Designing a nanobody against a cyanobacterial DUF86 protein

The target is a DUF86 domain-containing protein from Cyanophyceae, or possibly one domain of it.

Target sequence: MPSRDWRLRLQDILESISEIEQRTKAMTFEEFAKNQTNIKAVLYDFIIIGEATRNVPKEIQSRYPLIPWRLMAGMRNVATHEYFQVNLSRAC

Starting nanobody, numbered sequentially along the chain: EVQLVESGGGLVQPGRSLTLSCAASGFTSSIAIMGWYRQAPGKQRELVAAIYKSTAFYADSVKGRFTISRDNAKNSIYLQMNSLRPEDTALYYCAALSLKYERNYWGQGTQVTVSS

Predicted starting complex, target first:
Amino acid sequence: MPSRDWRLRLQDILESISEIEQRTKAMTFEEFAKNQTNIKAVLYDFIIIGEATRNVPKEIQSRYPLIPWRLMAGMRNVATHEYFQVNLSRAC
Amino acid sequence: EVQLVESGGGLVQPGRSLTLSCAASGFTSSIAIMGWYRQAPGKQRELVAAIYKSTAFYADSVKGRFTISRDNAKNSIYLQMNSLRPEDTALYYCAALSLKYERNYWGQGTQVTVSS
Repeated sequence: MPSRDWRLRLQDILESISEIEQRTKAMTFEEFAKNQTNIKAVLYDFIIIGEATRNVPKEIQSRYPLIPWRLMAGMRNVATHEYFQVNLSRAC
Repeated sequence: EVQLVESGGGLVQPGRSLTLSCAASGFTSSIAIMGWYRQAPGKQRELVAAIYKSTAFYADSVKGRFTISRDNAKNSIYLQMNSLRPEDTALYYCAALSLKYERNYWGQGTQVTVSS
């Protein structure tokens, strides 16, 4: 895959992370958890980020060492775990 | 091009704090990510912290003790290092990434030594 295409993908991933932080930074966990739309949007974004990152070749990853590849690749697992914890809290 | 200058390193006792600074100059408008790497003697260089816009990322070994921040008006980033341990001893490099130009920029490094 040409390196220009991966540059655009990386920008999209970083913008998605920034949007998640902006959305969640302005509210407490309690405020965030009241709105199912917020929860689903964040979980969806984490899944997209994790899948996109796993598809980035290691050769590309080595060119951009400041990008936290391992954290981004694990976001799908974090999203699944957080969704389970939120649902348990509501049931209790 | 882009120049990165680190400062703030030194010798400190365990449990103390230091603040590292990194000033960027030159054509800085294309820089997307800035951050800190460190390299201890005989070890590979490792990412310590990075910042994209206001979003910070940390290595597990420093999370909760170190804080990265960015001052866009000064084109600078800072690393507040609290509760320093001997294993934090390393040469700390400021780094920047321009995604637009696909360029990595590195500073010369500033030494942090944590010893009693």

All structures and outcomes here are computed rather than measured, so real binding may differ.

Candidate 1 makes the swaps A32S, K53R and N104S in the binder, and predicted affinity is lower. In the starting design, K53 in CDR2 forms a salt bridge with target E15, while N104 in CDR3 hydrogen-bonds to the backbone of target R63 and rests on P65. Binder A32 has no stable contact. The variant cannot be placed reliably, so the cause is unclear, and the starting design stays.

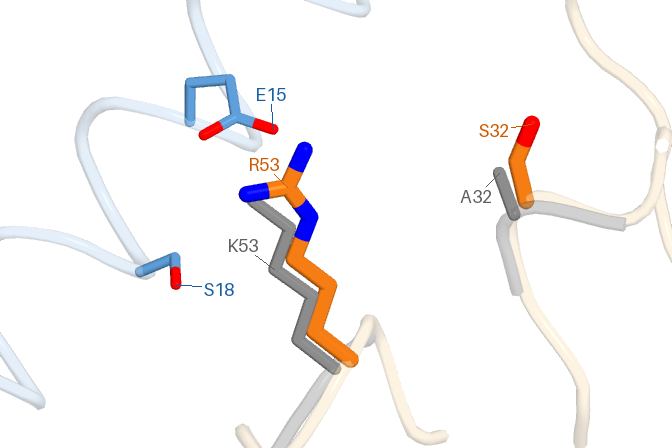
K53R and A32S are laid onto the earlier pose near target E15 and S18, with old side chains gray, new ones orange and target residues blue. In every panel, a dashed line is a polar contact in that particular model; the discussion ignores those that don't recur across predictions.

Candidate 2, K100R in CDR3, leaves predicted affinity about unchanged and is not kept. K100 hydrogen-bonds to target R7 through its own backbone, whereas the arginine only grazes R7. That bond probably contributes little.

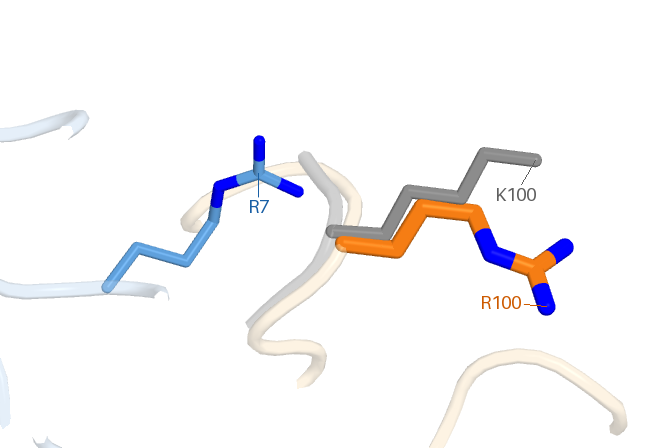
K100R is shown beside target R7.

Candidate 3 carries N104Y alone and is inferior by the score, so it is dropped. No dependable pose emerges, but a bulky ring may fit poorly where the small amide meets target R63 and P65.

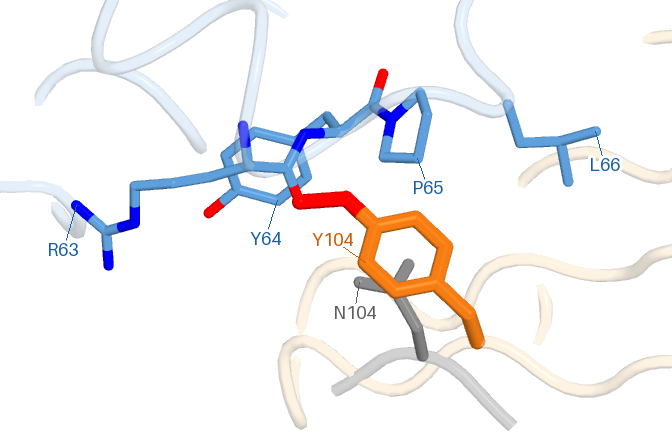
N104Y is shown with target R63, Y64, P65 and L66.

Candidate 4 pairs M34I in CDR1 with L97Y in CDR3. Predicted affinity is lower, and neither is kept. M34 only brushes target L66, while L97 lies against target Y64 and I67. Tyrosine might crowd that hydrophobic spot, but the pose is uncertain and the swaps are not separated.

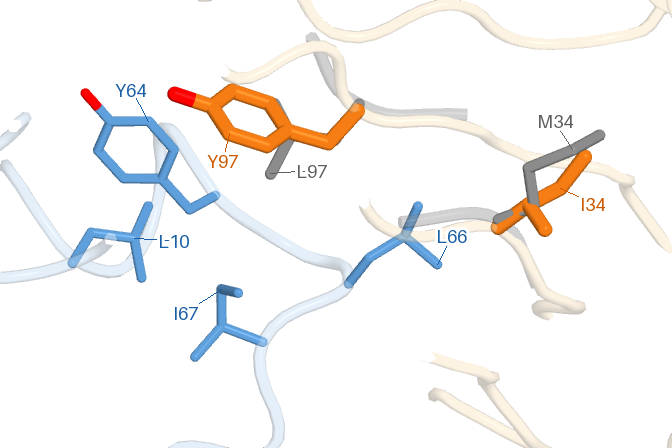
L97Y and M34I are shown with target L10, Y64, L66 and I67.

With E102W and N104E in CDR3, candidate 5 is about level by the score. W102 gives up a hydrogen bond to target S3 and spreads over target W6, R7, L10 and Y64. E104 touches target Y64 and P65 but lacks the bond to R63. Binder L99 and K100 also lose contacts, so gains and losses may cancel. The starting design remains the best so far.

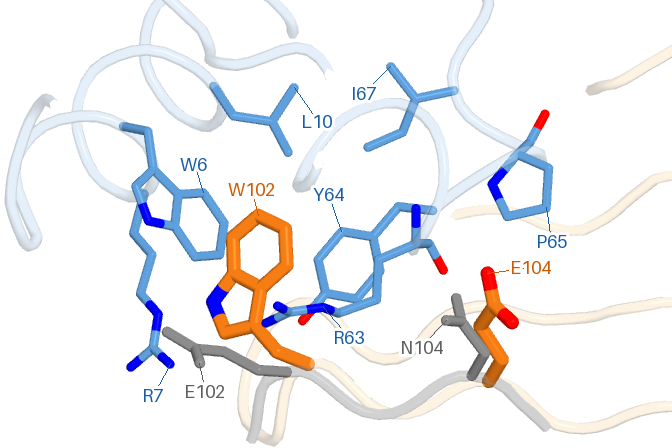
E102W and N104E are shown among target W6, R7, L10, R63, Y64 and P65.

Candidate 6 combines T55E, K100Y and E102D, with little change in predicted affinity, and is set aside. The original residues hydrogen-bond to target E21, R7 and S3, respectively. The variant has no trustworthy pose, so contacts cannot explain the tie.

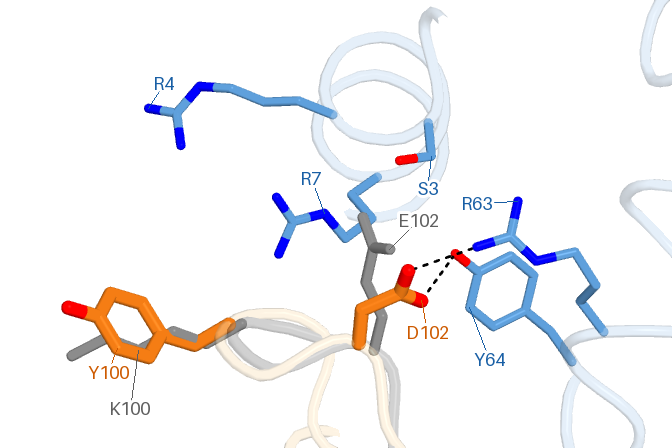
E102D and K100Y are shown near target S3, R4, R7, R63 and Y64.

Candidate 7 brings A32N, K53S and T55I, and predicted affinity is higher. In CDR2, S53 trades the salt bridge with target E15 for a hydrogen bond to target E21. I55 loses threonine's hydrogen bonds to E21 but still leans on it and now reaches target I17. Binder S54 adds a backbone bond to E21, and binder Y52 exchanges its bond to E15 and contact with S18 for contact with I17. N32 makes no lasting contact. More nonpolar cover on this helix may help, though no swap can be credited alone. All three carry forward into the best design so far.

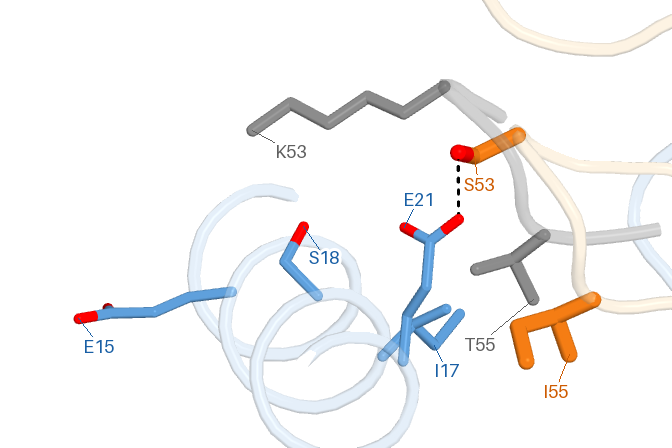
T55I and K53S are shown against target E15, I17, S18 and E21.

Candidate 8 adds I33F in CDR1 and is far superior by the score. The isoleucine reaches only target L66, whereas the phenylalanine touches L14, L66, I67 and P68. The larger ring appears to fill a hydrophobic space between the target's helix and loop. Binder S54 and L99 also gain packing against target E21 and L10, respectively, while binder F57 leaves target L71. This single swap earns the credit and is kept.

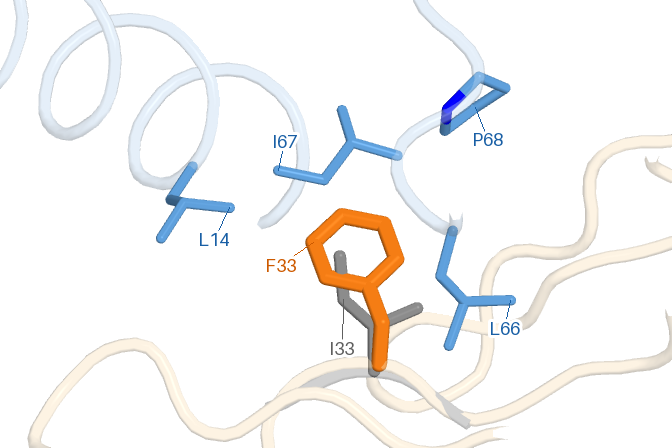
I33F is shown with target L14, L66, I67 and P68.

Candidate 9 makes S53R, I55T and N104S. Predicted affinity is lower, so all are discarded. R53 turns the hydrogen bond with target E21 into a salt bridge, but T55 retains only the contact with target I17, and S104 loses the bond to the target's R63 backbone. A new charge pair evidently does not guarantee a net gain.

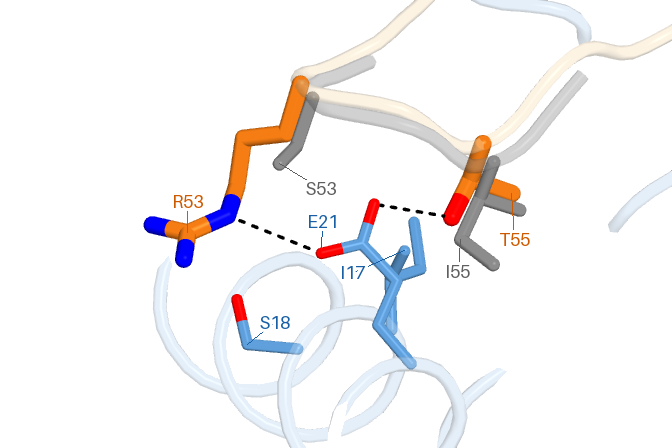
I55T and S53R are shown beside target I17, S18 and E21.

Candidate 10, with L97V and N104L, is far inferior by the score and is dropped. V97 keeps target Y64 but exchanges I67 for L66. L104 lies on target P65, and its nonpolar side chain cannot hydrogen-bond to R63. Binder E102 and W106 lose their packing on target Y64 and P65, respectively. A disturbed hold on this loop may outweigh the contacts gained elsewhere.

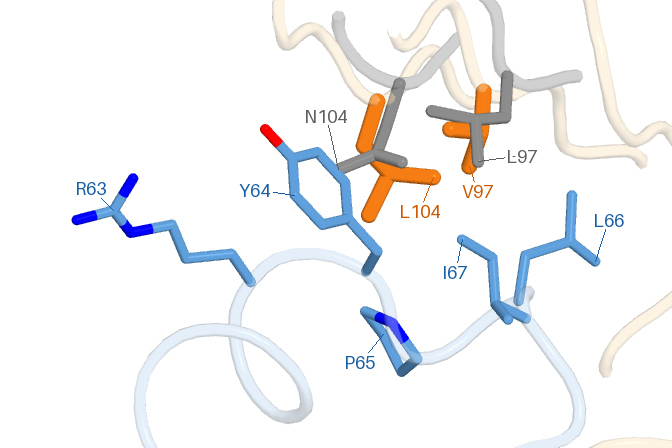
L97V and N104L are shown along target R63 to I67.

For candidate 11, carrying M34Y, G35Y and E102L, predicted affinity is much lower, and nothing is kept. The two original CDR1 residues scarcely meet target L66, while E102 now has a salt bridge to target R7 and rests on Y64. Leucine cannot keep that charge pair, and two tyrosines may strain the nanobody's fold, but without a reliable pose both ideas are conjecture.

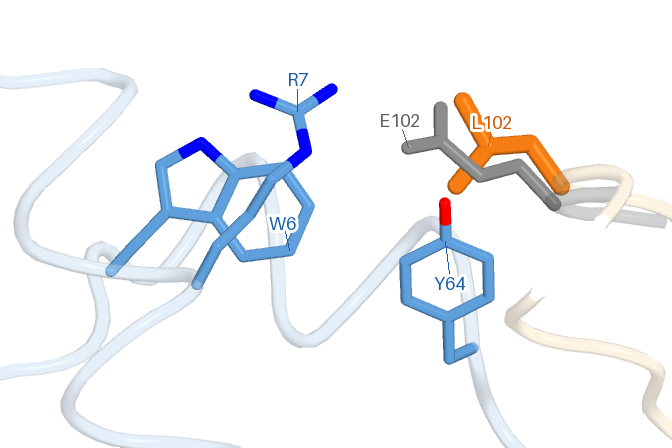
E102L is laid onto the earlier pose near target W6, R7 and Y64.

Candidate 12 introduces G35V, I55W and L99N and is far inferior by the score, so it too is discarded. Beforehand, I55 covers target I17 and E21, and L99 covers target L10 and L14. The variant's placement is uncertain. Added bulk at 35 or 55, or lost hydrophobic contact at 99, could be responsible.

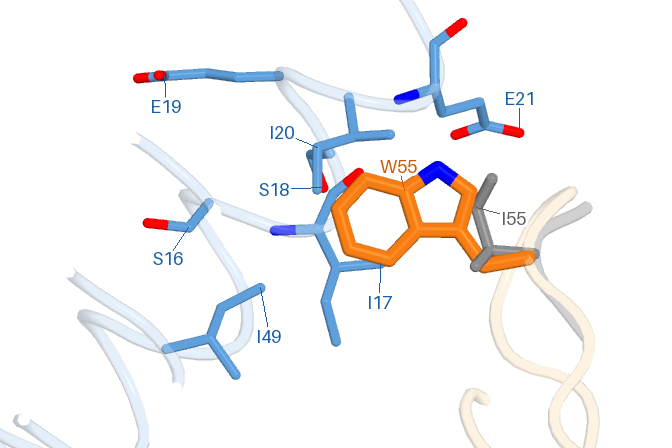
I55W is laid onto the earlier pose near target I17, S18, I20 and E21.

Candidate 13 has F33Y, F57W and A95K, and its predicted affinity is much lower. All three original side chains meet nonpolar target residues: F33 spans L14 and the loop, F57 touches I17, P68 and M72, and A95 touches L66. A hydroxyl, a larger ring or a charge could each be unwelcome there, though no firm pose shows which. Candidate 8 remains the best design so far.

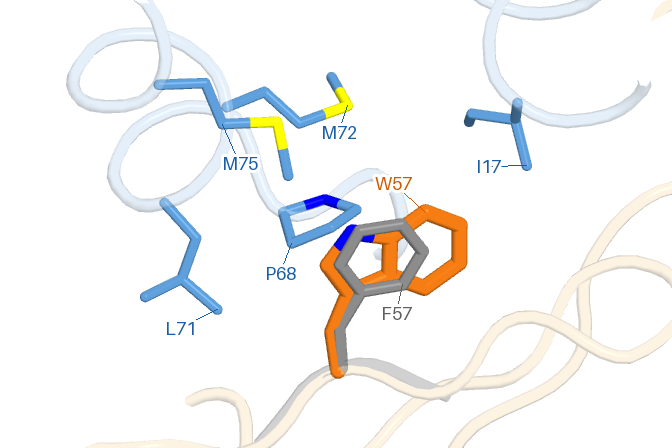
F57W is laid onto the earlier pose among target I17, P68, L71, M72 and M75.

Candidate 14 makes N32D in CDR1 and A56G in CDR2. It is superior by the score and becomes the best design so far. Neither position has a stable target contact before or after, and binder S54 and W106 lose packing against target E21 and P65, respectively. The contacts do not explain the gain; an effect on the binder's loop shape is one possibility.

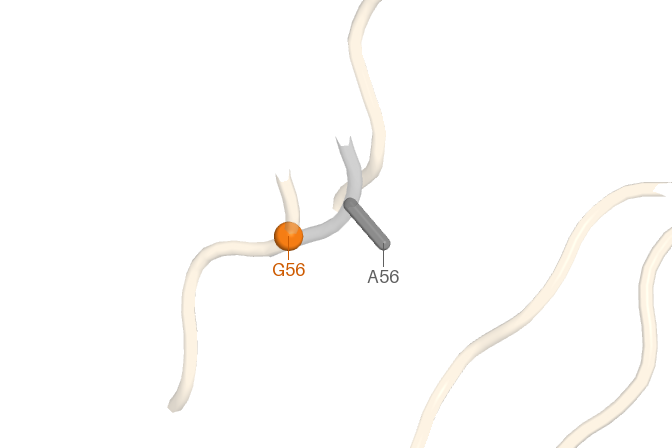
A56G is shown with no target residue close enough to draw.

Candidate 15, S53H, roughly ties by the score and is not adopted. Histidine hydrogen-bonds to target E21 as serine does, suggesting that either polar side chain can serve.

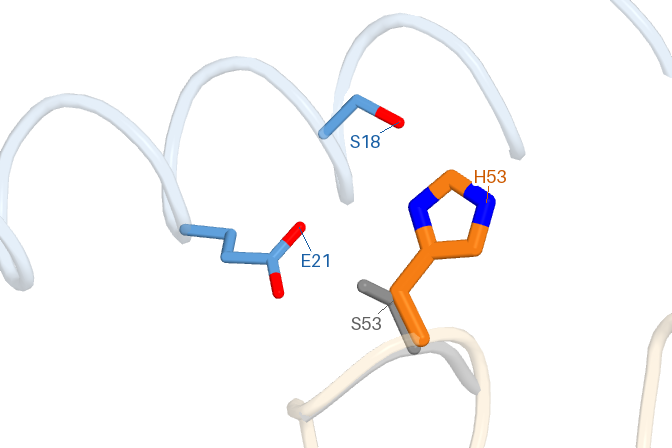
S53H is shown beside target S18 and E21.

With L99N alone in candidate 16, predicted affinity hardly moves, and leucine stays. The asparagine loses contact with target L10, but binder Y101 picks it up. Binder Y37 and A50 gain contacts with the target loop, while E102 loses target R7 and Y64. These shifts may balance. The tie also suggests that G35V or I55W mattered more in candidate 12, although the background differs.

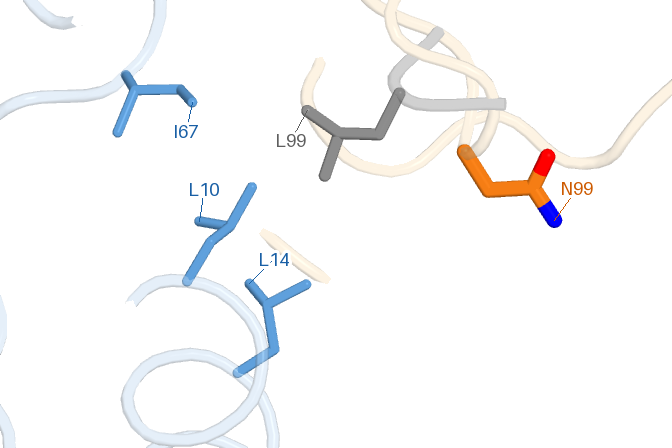
L99N is shown with target L10, L14 and I67.

Candidate 17 combines Y52R, A95S and L97V and is about equal by the score, so none carries forward. R52 preserves the packing on target L14 and I17, presumably through its hydrocarbon stem. S95 still meets target L66, and V97 adds L66 to its contacts with target Y64 and I67. Tolerance of valine here points toward N104L, or the pairing, as the problem in candidate 10.

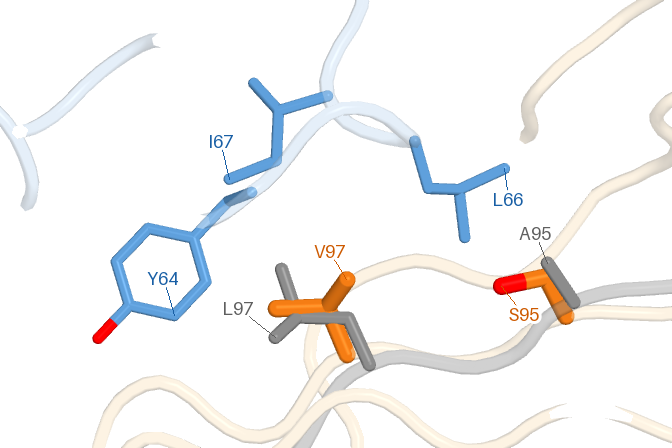
L97V and A95S are shown against target Y64, L66 and I67.

The best design overall is candidate 14, which differs from the start by A32D, I33F, K53S, T55I and A56G. Its predicted affinity is much higher than that of the start, and its interface is modelled with moderate confidence.

Final sequence: EVQLVESGGGLVQPGRSLTLSCAASGFTSSIDFMGWYRQAPGKQRELVAAIYSSIGFYADSVKGRFTISRDNAKNSIYLQMNSLRPEDTALYYCAALSLKYERNYWGQGTQVTVSS

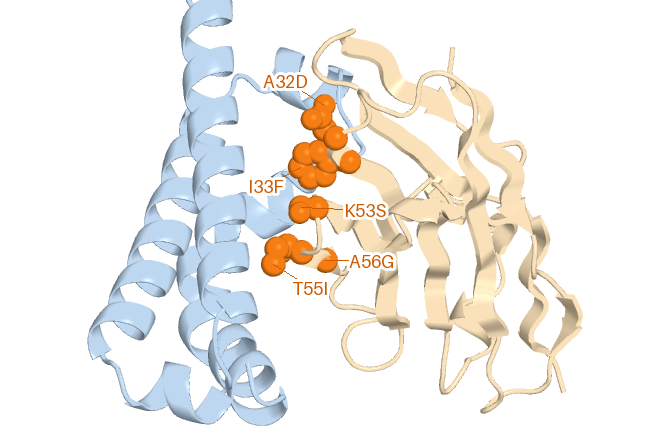
The final complex is shown with the target pale blue, the binder pale orange and the side chains that differ from the start as orange spheres.

The predictions favor a binder that covers the hydrophobic surface from target L10, L14 and I17 to the loop at Y64 to P68. Phenylalanine at binder position 33 has the clearest support. Around it, binder Y37, L47, Y52, F57, A95 and L97 supply packing, with some latitude at 52, 95 and 97, while the leucine at 99 seems dispensable.

Near target E21, they favor hydrogen-bonding side chains at binder positions 53 and 54 beside a nonpolar I55. D32 and G56 are favored as a pair without steady contact. In CDR3, E102 pairs with target R7, though that bridge seems optional, and asparagine is the safest choice at 104, where only glutamate, alongside E102W, comes without a loss.

The predictions argue against tyrosine at binder position 104. Less certainly, because these swaps come in groups, they also argue against leucine or serine at 104, larger residues at 35, bulky rings at 55 or 97, and the combination of tyrosine at 33, tryptophan at 57 and lysine at 95.